# Side-chain edits in a nanobody designed against a Diabrotica saposin B-type domain-containing protein

Target sequence: MGLTVFAKRTTEPEPTDEPEPEPEFDCDNCIIFTTVFKDLVEDGIPLDEIERKADTLCAVLPDYSIEYCEHNLLPKVDIIYDQLQDHTPEEVCENLELC

Starting nanobody (VHH) sequence: EVQLVESGGGLVQPGGSLRLSCAASGFKTVIKYMSWVRQAPGKGLEWIGRIDEDGNTNYNPSLKSLVTISRDNSKNTLYLQMNSLRAEDTATYYCARDLGGYYDSSGRYIAAFFYWGQGTTVTVSS

Predicted complex (target, then binder):
Amino acid sequence: MGLTVFAKRTTEPEPTDEPEPEPEFDCDNCIIFTTVFKDLVEDGIPLDEIERKADTLCAVLPDYSIEYCEHNLLPKVDIIYDQLQDHTPEEVCENLELC
Amino acid sequence: EVQLVESGGGLVQPGGSLRLSCAASGFKTVIKYMSWVRQAPGKGLEWIGRIDEDGNTNYNPSLKSLVTISRDNSKNTLYLQMNSLRAEDTATYYCARDLGGYYDSSGRYIAAFFYWGQGTTVTVSS
């Protein structure tokens, strides 16, 4: 997970004539989310504090995946917290059927 | 309870140097990613740099020559060394628990900060 640095690039211009397929929320995005989440669990941060700031967990994801994260993962923060006590991020994402 | 407390700010003359500290408490393990951020009067937040638990750093390219971030894991303390200070370096300086991030299309570092300190004010004035 380490340093997340991408090469500098310009955001692709949005073509107005064609519908663009929306990128799916995939296994890699789930792993990013749950890895950051597990780091907070290992920090010893309690569930109620994580719930209060849960939208911060989605902010680590690329822009296209934030809406999915907020609508589908944030409602499950308590479940994910419990699973992360004894499962890896990969295992949790398999249980969520995203991997 | 989690606390981040910055210290070491103050008045310094142009060309001077200053070392800021950030003491972290309430965490059960060594903190993984931490960042320094500053806010000059009337301006938005400016990311200074990040350090991971192994001591690897990444800096805002516009500030890289002026700053050095380090940490002491035995004390859960983060440091910001600033040199050759100028009036435009006047700001409130914050440390933050950095969840990680990415660079946007304009080259800016985008990160989610879970906790912030209260800040320490640096004034560079002749």

The site on the target, a saposin B-type domain-containing protein from Diabrotica, was mostly helical. It comprised a largely nonpolar patch (V36, L40, I45, I50, T56, A59 and V60), an acidic stretch (D39, E42 and D43) leading into a loop at G44 and I45, and the charged residues E49 and K53. The starting binder met the acidic stretch mainly through CDR1 and the rest through CDR3. Numbering is sequential along each chain and follows no antibody scheme.

All structures and binding effects described here were computed, not measured. Each mutant was made from, and compared with, the best design so far, called the current lead.

## 1. R50W

Binder R50, in CDR2, had no persistent contact with the target. In mutant R50W, predicted target binding was essentially preserved. The tryptophan found no lasting partner either, although the binder shifted, its R97 gaining a salt bridge to target D39 as its K32 stopped packing there. The edit was not kept.

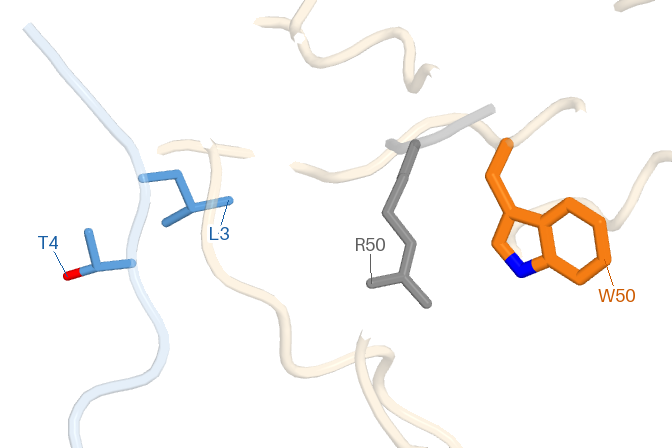
R50W near target L3 and T4, with the old side chain in gray, the new one in orange and target residues in blue. Throughout, dashed lines are the polar contacts of just the one model drawn; the text goes by what most predictions agree on, which may be fewer bonds.

## 2. F113K and F114E

In CDR3, F113 only grazed target T56, whereas F114 lay against target L40, I45, I50, K53 and T56 and hydrogen-bonded to K53 through its backbone. The thing to know about F113K with F114E is that the pair greatly weakened the predicted interaction. The mutant could not be placed reliably on the target. The cost of burying a charge in the nonpolar patch is a plausible cause, though the two edits were not separated. Both were discarded.

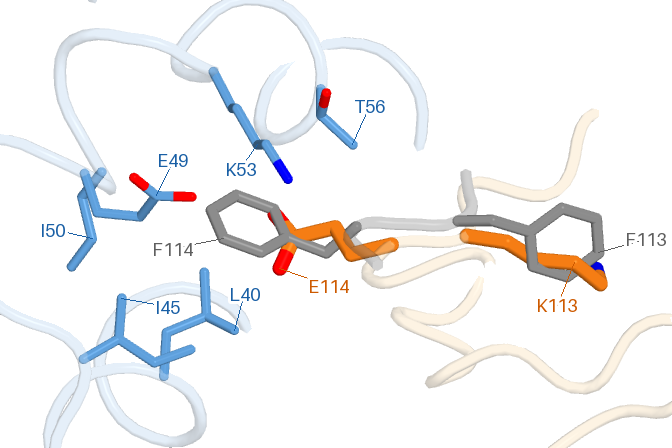
F113K and F114E, laid onto the earlier design's pose, with target L40, I45, E49, I50, K53 and T56.

## 3. F114Y

This edit added a hydroxyl to binder F114, the ring seated among target L40, I45, I50, K53 and T56. Predicted binding with F114Y worsened sharply, and no dependable pose emerged. The patch may lack the room or the hydrogen-bond partner that a hydroxyl needs. F114 was retained.

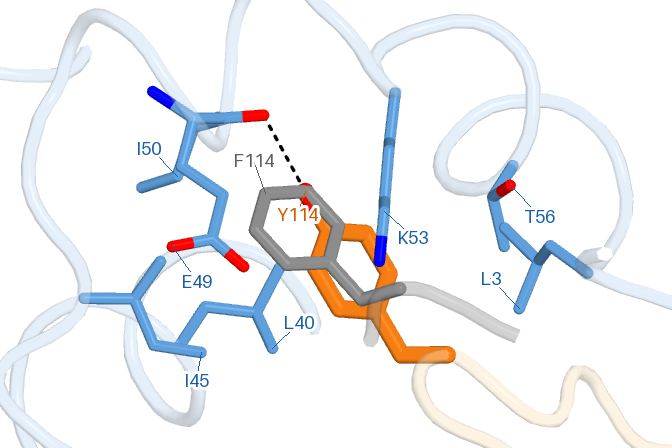
F114Y with target L3, L40, I45, E49, I50, K53 and T56.

## 4. N58D

Consider N58D, which put a negative charge on a CDR2 residue that had no stable target contact. Relative to the current lead, the computed affinity was neither clearly raised nor lowered. The aspartate also stayed out of the interface, which probably explains the tolerance. It was not carried forward.

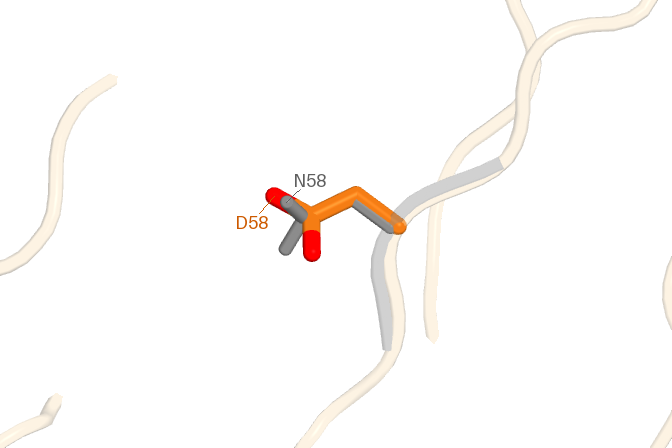
N58D, with the old binder laid onto the new pose and no target residue close enough to draw.

## 5. L99T

Binder L99, in CDR3, rested against target V36, L40, T56 and V60. In mutant L99T, predicted target binding was diminished. The pose was too uncertain to assign contacts, but a shorter, more polar threonine would presumably cover this surface less well than leucine. L99 stayed.

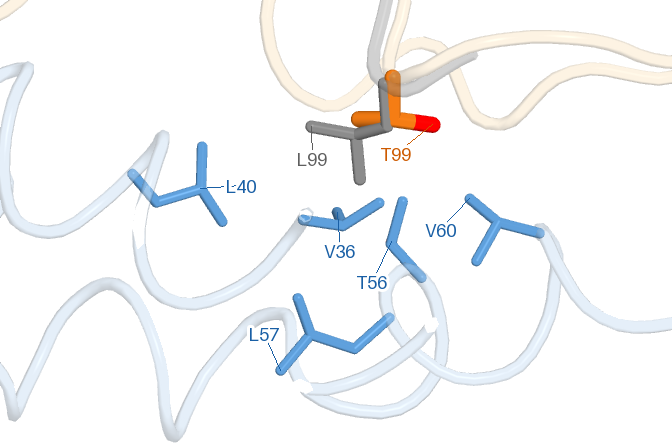
L99T, laid onto the earlier design's pose, with target V36, L40, T56, L57 and V60.

## 6. R108G

Binder R108 lay in CDR3 without consistently touching the target. The thing to know about R108G is that it left the predicted strength of the interaction about the same. Glycine made no regular contact either, and elsewhere the salt bridge from binder K32 to target E42 disappeared. Neither the arginine nor that bridge seemed essential. The current lead was unchanged.

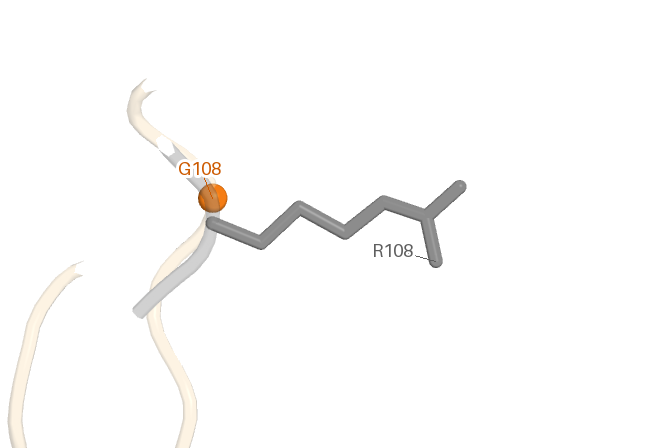
R108G, with no target residue near enough to show.

## 7. K32N

Binder K32, in CDR1, lay along target D39 and formed a salt bridge with target E42. Modelled binding with K32N worsened, and the mutant had no trustworthy pose. Because mutant 6 had lost the bridge at little cost, the lysine's value may lie more broadly in its reach and positive charge beside the acidic stretch. The edit was dropped.

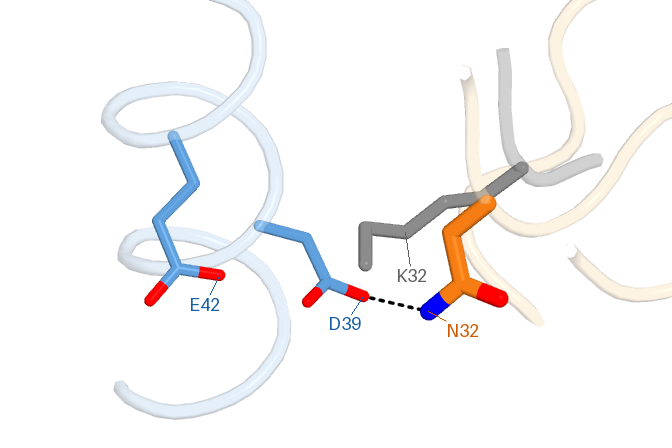
K32N with target D39 and E42.

## 8. F27N

Consider F27N, which replaced a CDR1 ring lying against target D43 with a small amide. Relative to the current lead, the predicted affinity was raised. N27 only brushed D43, but the binder shifted: its V2 met target I45 and its Y115 hydrogen-bonded to D43, while its F114 and Y115 stopped packing against target I45 and E49, respectively. The gain may have come from this reseating more than from the asparagine's own contact. The mutant became the current lead.

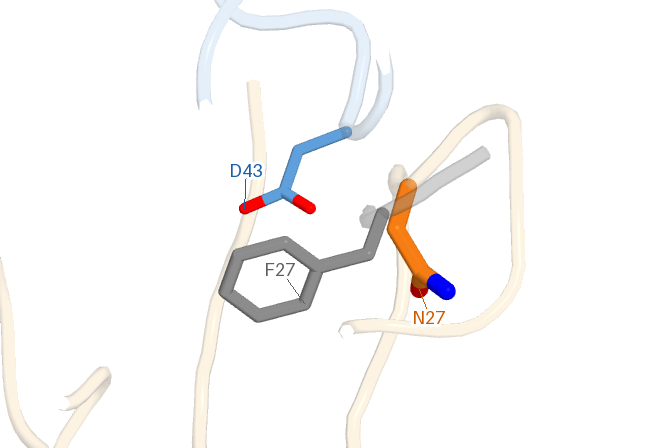
F27N with target D43.

## 9. T29E

Binder T29, in CDR1, hydrogen-bonded to the backbone of target E42. In mutant T29E, computed target binding was diminished. The glutamate lay against target E42 and D43 without that bond, probably an unfavorable place for another acid. Binder E1 met target E49, binder F114 replaced V2 against target I45, and binder Y115 lost its bond to D43. T29 was retained.

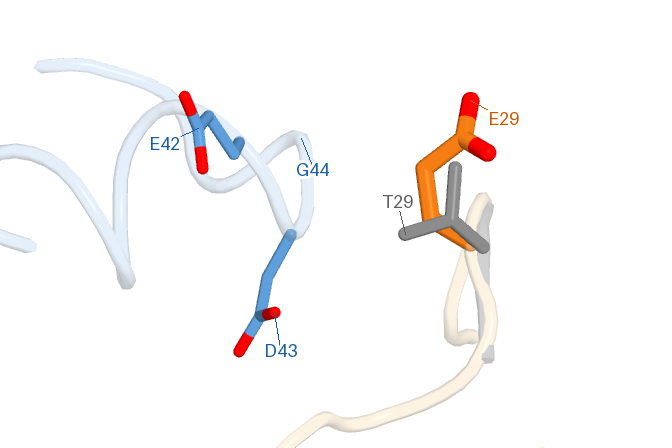
T29E, with the old binder laid onto the new pose, beside target E42, D43 and G44.

## 10. N27F and T29S

Binder N27 scarcely reached target D43, and binder T29 bonded to the backbone of target E42. The thing to know about N27F with T29S is that together they weakened the predicted interaction. Serine kept the hydrogen bond, and binder F27 and K28 packed against D43. In the shifted pose, binder Y102 bonded to the backbone of target L61 and binder F114 regained target I45, but the V2 and Y115 contacts acquired in mutant 8 were lost. That loss may have mattered, although neither edit could be blamed alone. Neither was kept.

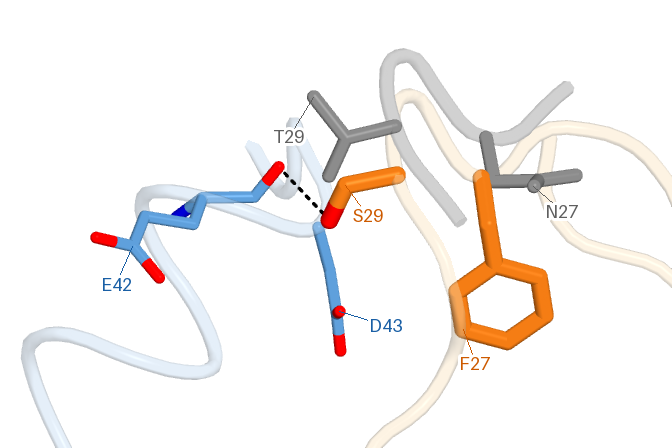
N27F and T29S with target E42 and D43.

## 11. I31P

Binder I31, in CDR1, was packed against target D43. Predicted binding with I31P improved. Proline made only glancing contact with D43, while binder L45 and F113 met target V5 and binder F114 returned to target I45. A salt bridge from binder K32 to target D39 was lost, as was the bond from binder Y115 to D43. Proline restricts the backbone and may have favored a useful CDR1 shape. This mutant, carrying F27N and I31P, became the current lead.

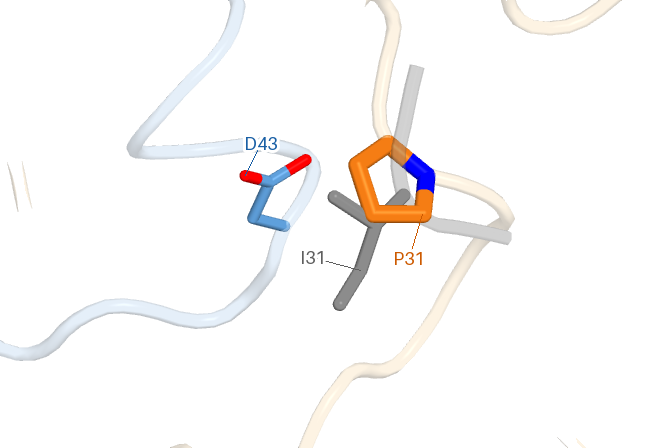
I31P, with the old binder laid onto the new pose, beside target D43.

## 12. N27F and S105G

Consider N27F with S105G. Binder N27 just grazed target D43, and S105, in CDR3, had no lasting target contact. Relative to the current lead, the predicted affinity was raised.

F27 again lay against D43, and G105 stayed out of the interface. Binder Y115 gained packing and a hydrogen bond with target E49, binder E1 no longer sat near that like charge, and the contacts with target V5 vanished. The contrast with mutant 10 suggests that the effect of F27 depended on the accompanying residues, or that glycine helped CDR3 settle. The contributions were not isolated, and both edits passed into the current lead.

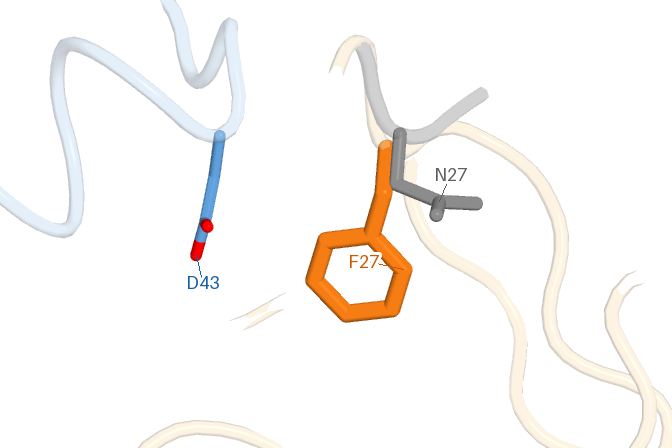
N27F with target D43.

## 13. Y115K

Binder Y115, in CDR3, lay against target I45 and E49 and hydrogen-bonded to the latter. In mutant Y115K, modelled target binding was diminished. Lysine formed a salt bridge with E49 but came close to the positive target K53 and did not cover I45, probably a poor exchange. The pose also moved, bringing binder E1 near target E49 and R52 and binder V2 onto I45, while binder K28 and F114 lost packing with target D43 and T56, respectively. Y115 stayed.

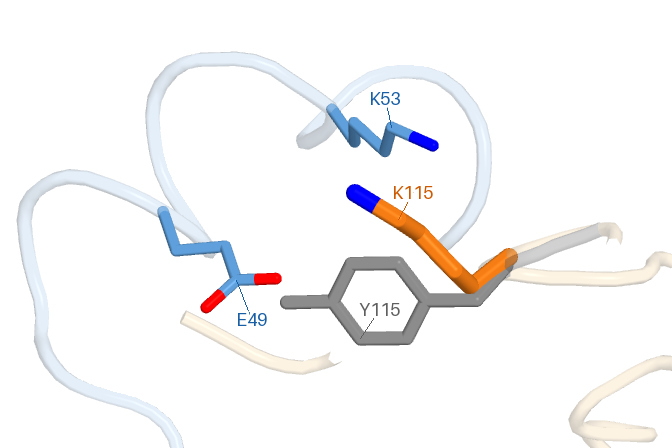
Y115K, with the old binder laid onto the new pose, beside target E49 and K53.

## 14. N56D

Binder N56, in CDR2, had no regular partner on the target. The thing to know about N56D is that it left the computed interaction more or less alone. The aspartate had no partner either, so its charge was probably too remote to matter. The edit was not adopted.

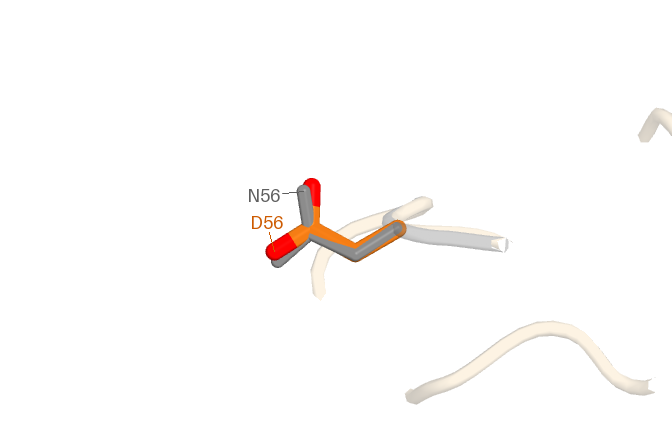
N56D, with the old binder laid onto the new pose and no target residue within drawing distance.

## 15. P31Y

Binder P31 touched target D43 only lightly. Predicted binding with P31Y worsened greatly. Tyrosine did pack against D43, but the pose shifted and CDR1 lost the packing of F27 against D43, the backbone-to-backbone bond from K28 to D43, and the bond from T29 to the backbone of target E42. The bulky ring apparently made its own contact at the expense of its neighbors. P31 was retained.

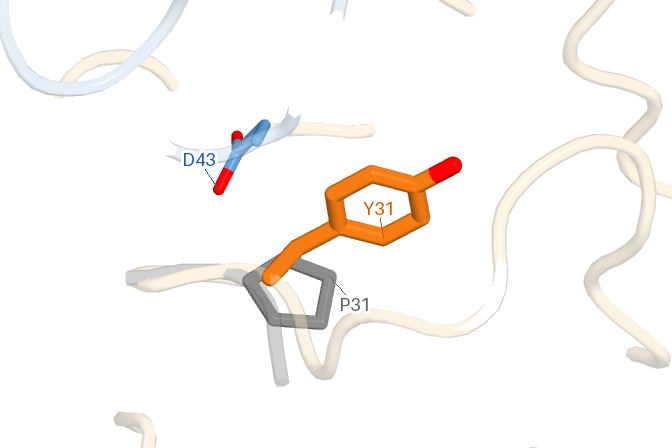
P31Y, with the old binder laid onto the new pose, beside target D43.

## 16. N56S

Consider N56S, which shortened a CDR2 side chain that made no sustained target contact. Relative to the current lead, the expected affinity was neither appreciably raised nor lowered. The pose moved, but serine also remained outside the interface, consistent with a position that contributed little. The current lead stood.

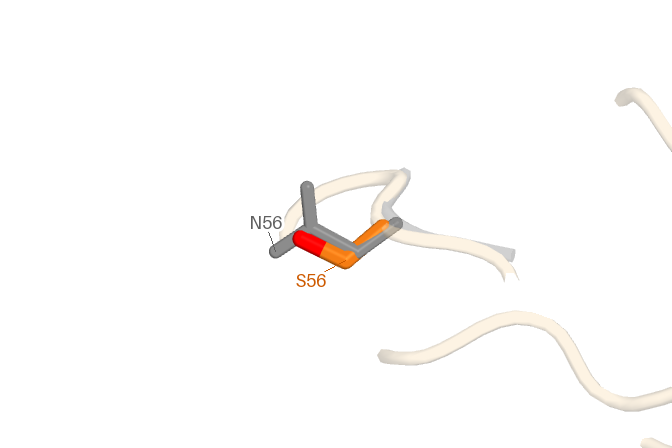
N56S, with no target residue close enough to draw.

## 17. F113L

Binder F113, in CDR3, made only marginal contact with target T56. Computed binding with F113L worsened. Leucine grazed T56 in the same way, and in a shifted pose binder L99 gained contact with target L57, and binder Y115 with target K53. These contacts did not explain the decline; the ring may have supported the shape of CDR3. The edit was discarded.

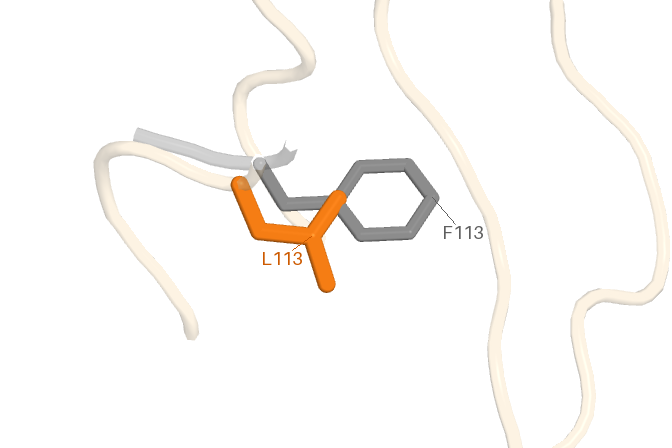
F113L, with no target residue near enough to show.

## 18. F114Y

In the current lead, binder F114 lay against target L40, I45, K53 and T56, with its backbone bonded to K53. In mutant F114Y, which repeated an earlier edit in this new background, predicted target binding was greatly diminished. Tyrosine kept all of those contacts, so they did not account for the loss. As in mutant 3, a poorly accommodated hydroxyl is a reasonable inference. F114 stayed.

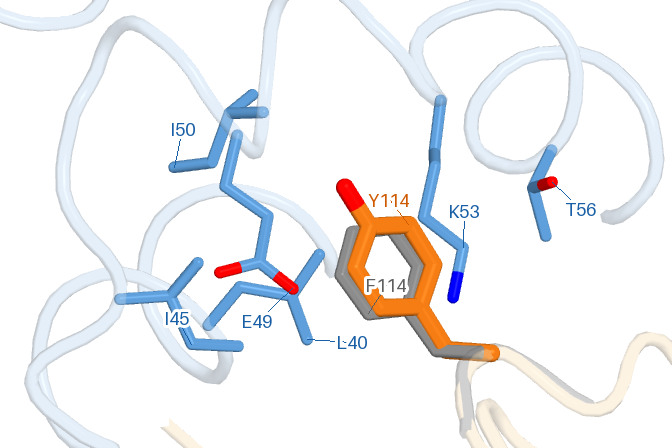
F114Y, with the old binder laid onto the new pose, among target L40, I45, E49, I50, K53 and T56.

## The best design and what the target favors

The best design was mutant 12: EVQLVESGGGLVQPGGSLRLSCAASGFKTVPKYMSWVRQAPGKGLEWIGRIDEDGNTNYNPSLKSLVTISRDNSKNTLYLQMNSLRAEDTATYYCARDLGGYYDGSGRYIAAFFYWGQGTTVTVSS

It differed from the start only by I31P and S105G, since position 27 had returned to phenylalanine. Its predicted binding was far better than that of the starting design, and its interface was modelled with moderate confidence.

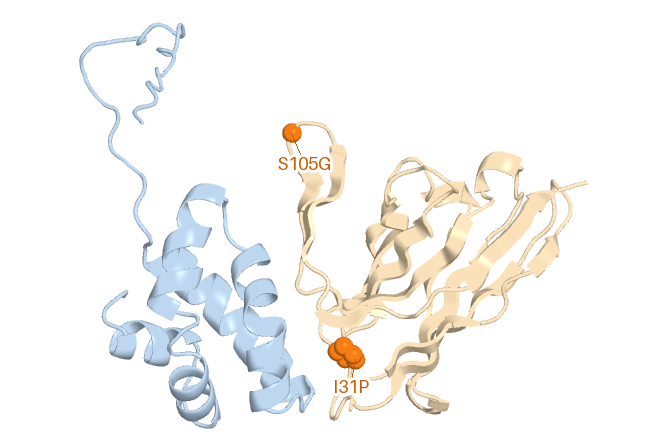
The whole final complex, with the target in pale blue, the binder in pale orange and the side chains that differ from the start as orange spheres.

The predictions favored hydrophobic CDR3 side chains over the target's nonpolar patch: leucine at binder position 99, against target V36, L40, T56 and V60, and above all phenylalanine at 114, against target L40, I45, K53 and T56. Beside these, tyrosine at binder position 115 served both target I45 and E49, and phenylalanine was preferred to leucine at 113 despite making little contact.

Along the acidic stretch, they favored a CDR1 that kept the hydrogen bonds from its K28 backbone and T29 hydroxyl to the target backbone, with proline at 31 and a long, positive side chain at 32. Binder R97 formed a salt bridge with target D43 but was never edited. Binder position 27 showed no consistent preference, and the edits at 50, 56, 58 and 108 made little difference.

The changes to avoid, on these predictions, were added polarity at binder position 99 or 114 (even a single hydroxyl on the ring), an acid at 29, a bulky ring at 31, a short neutral residue at 32, and a lysine at 115 beside target K53.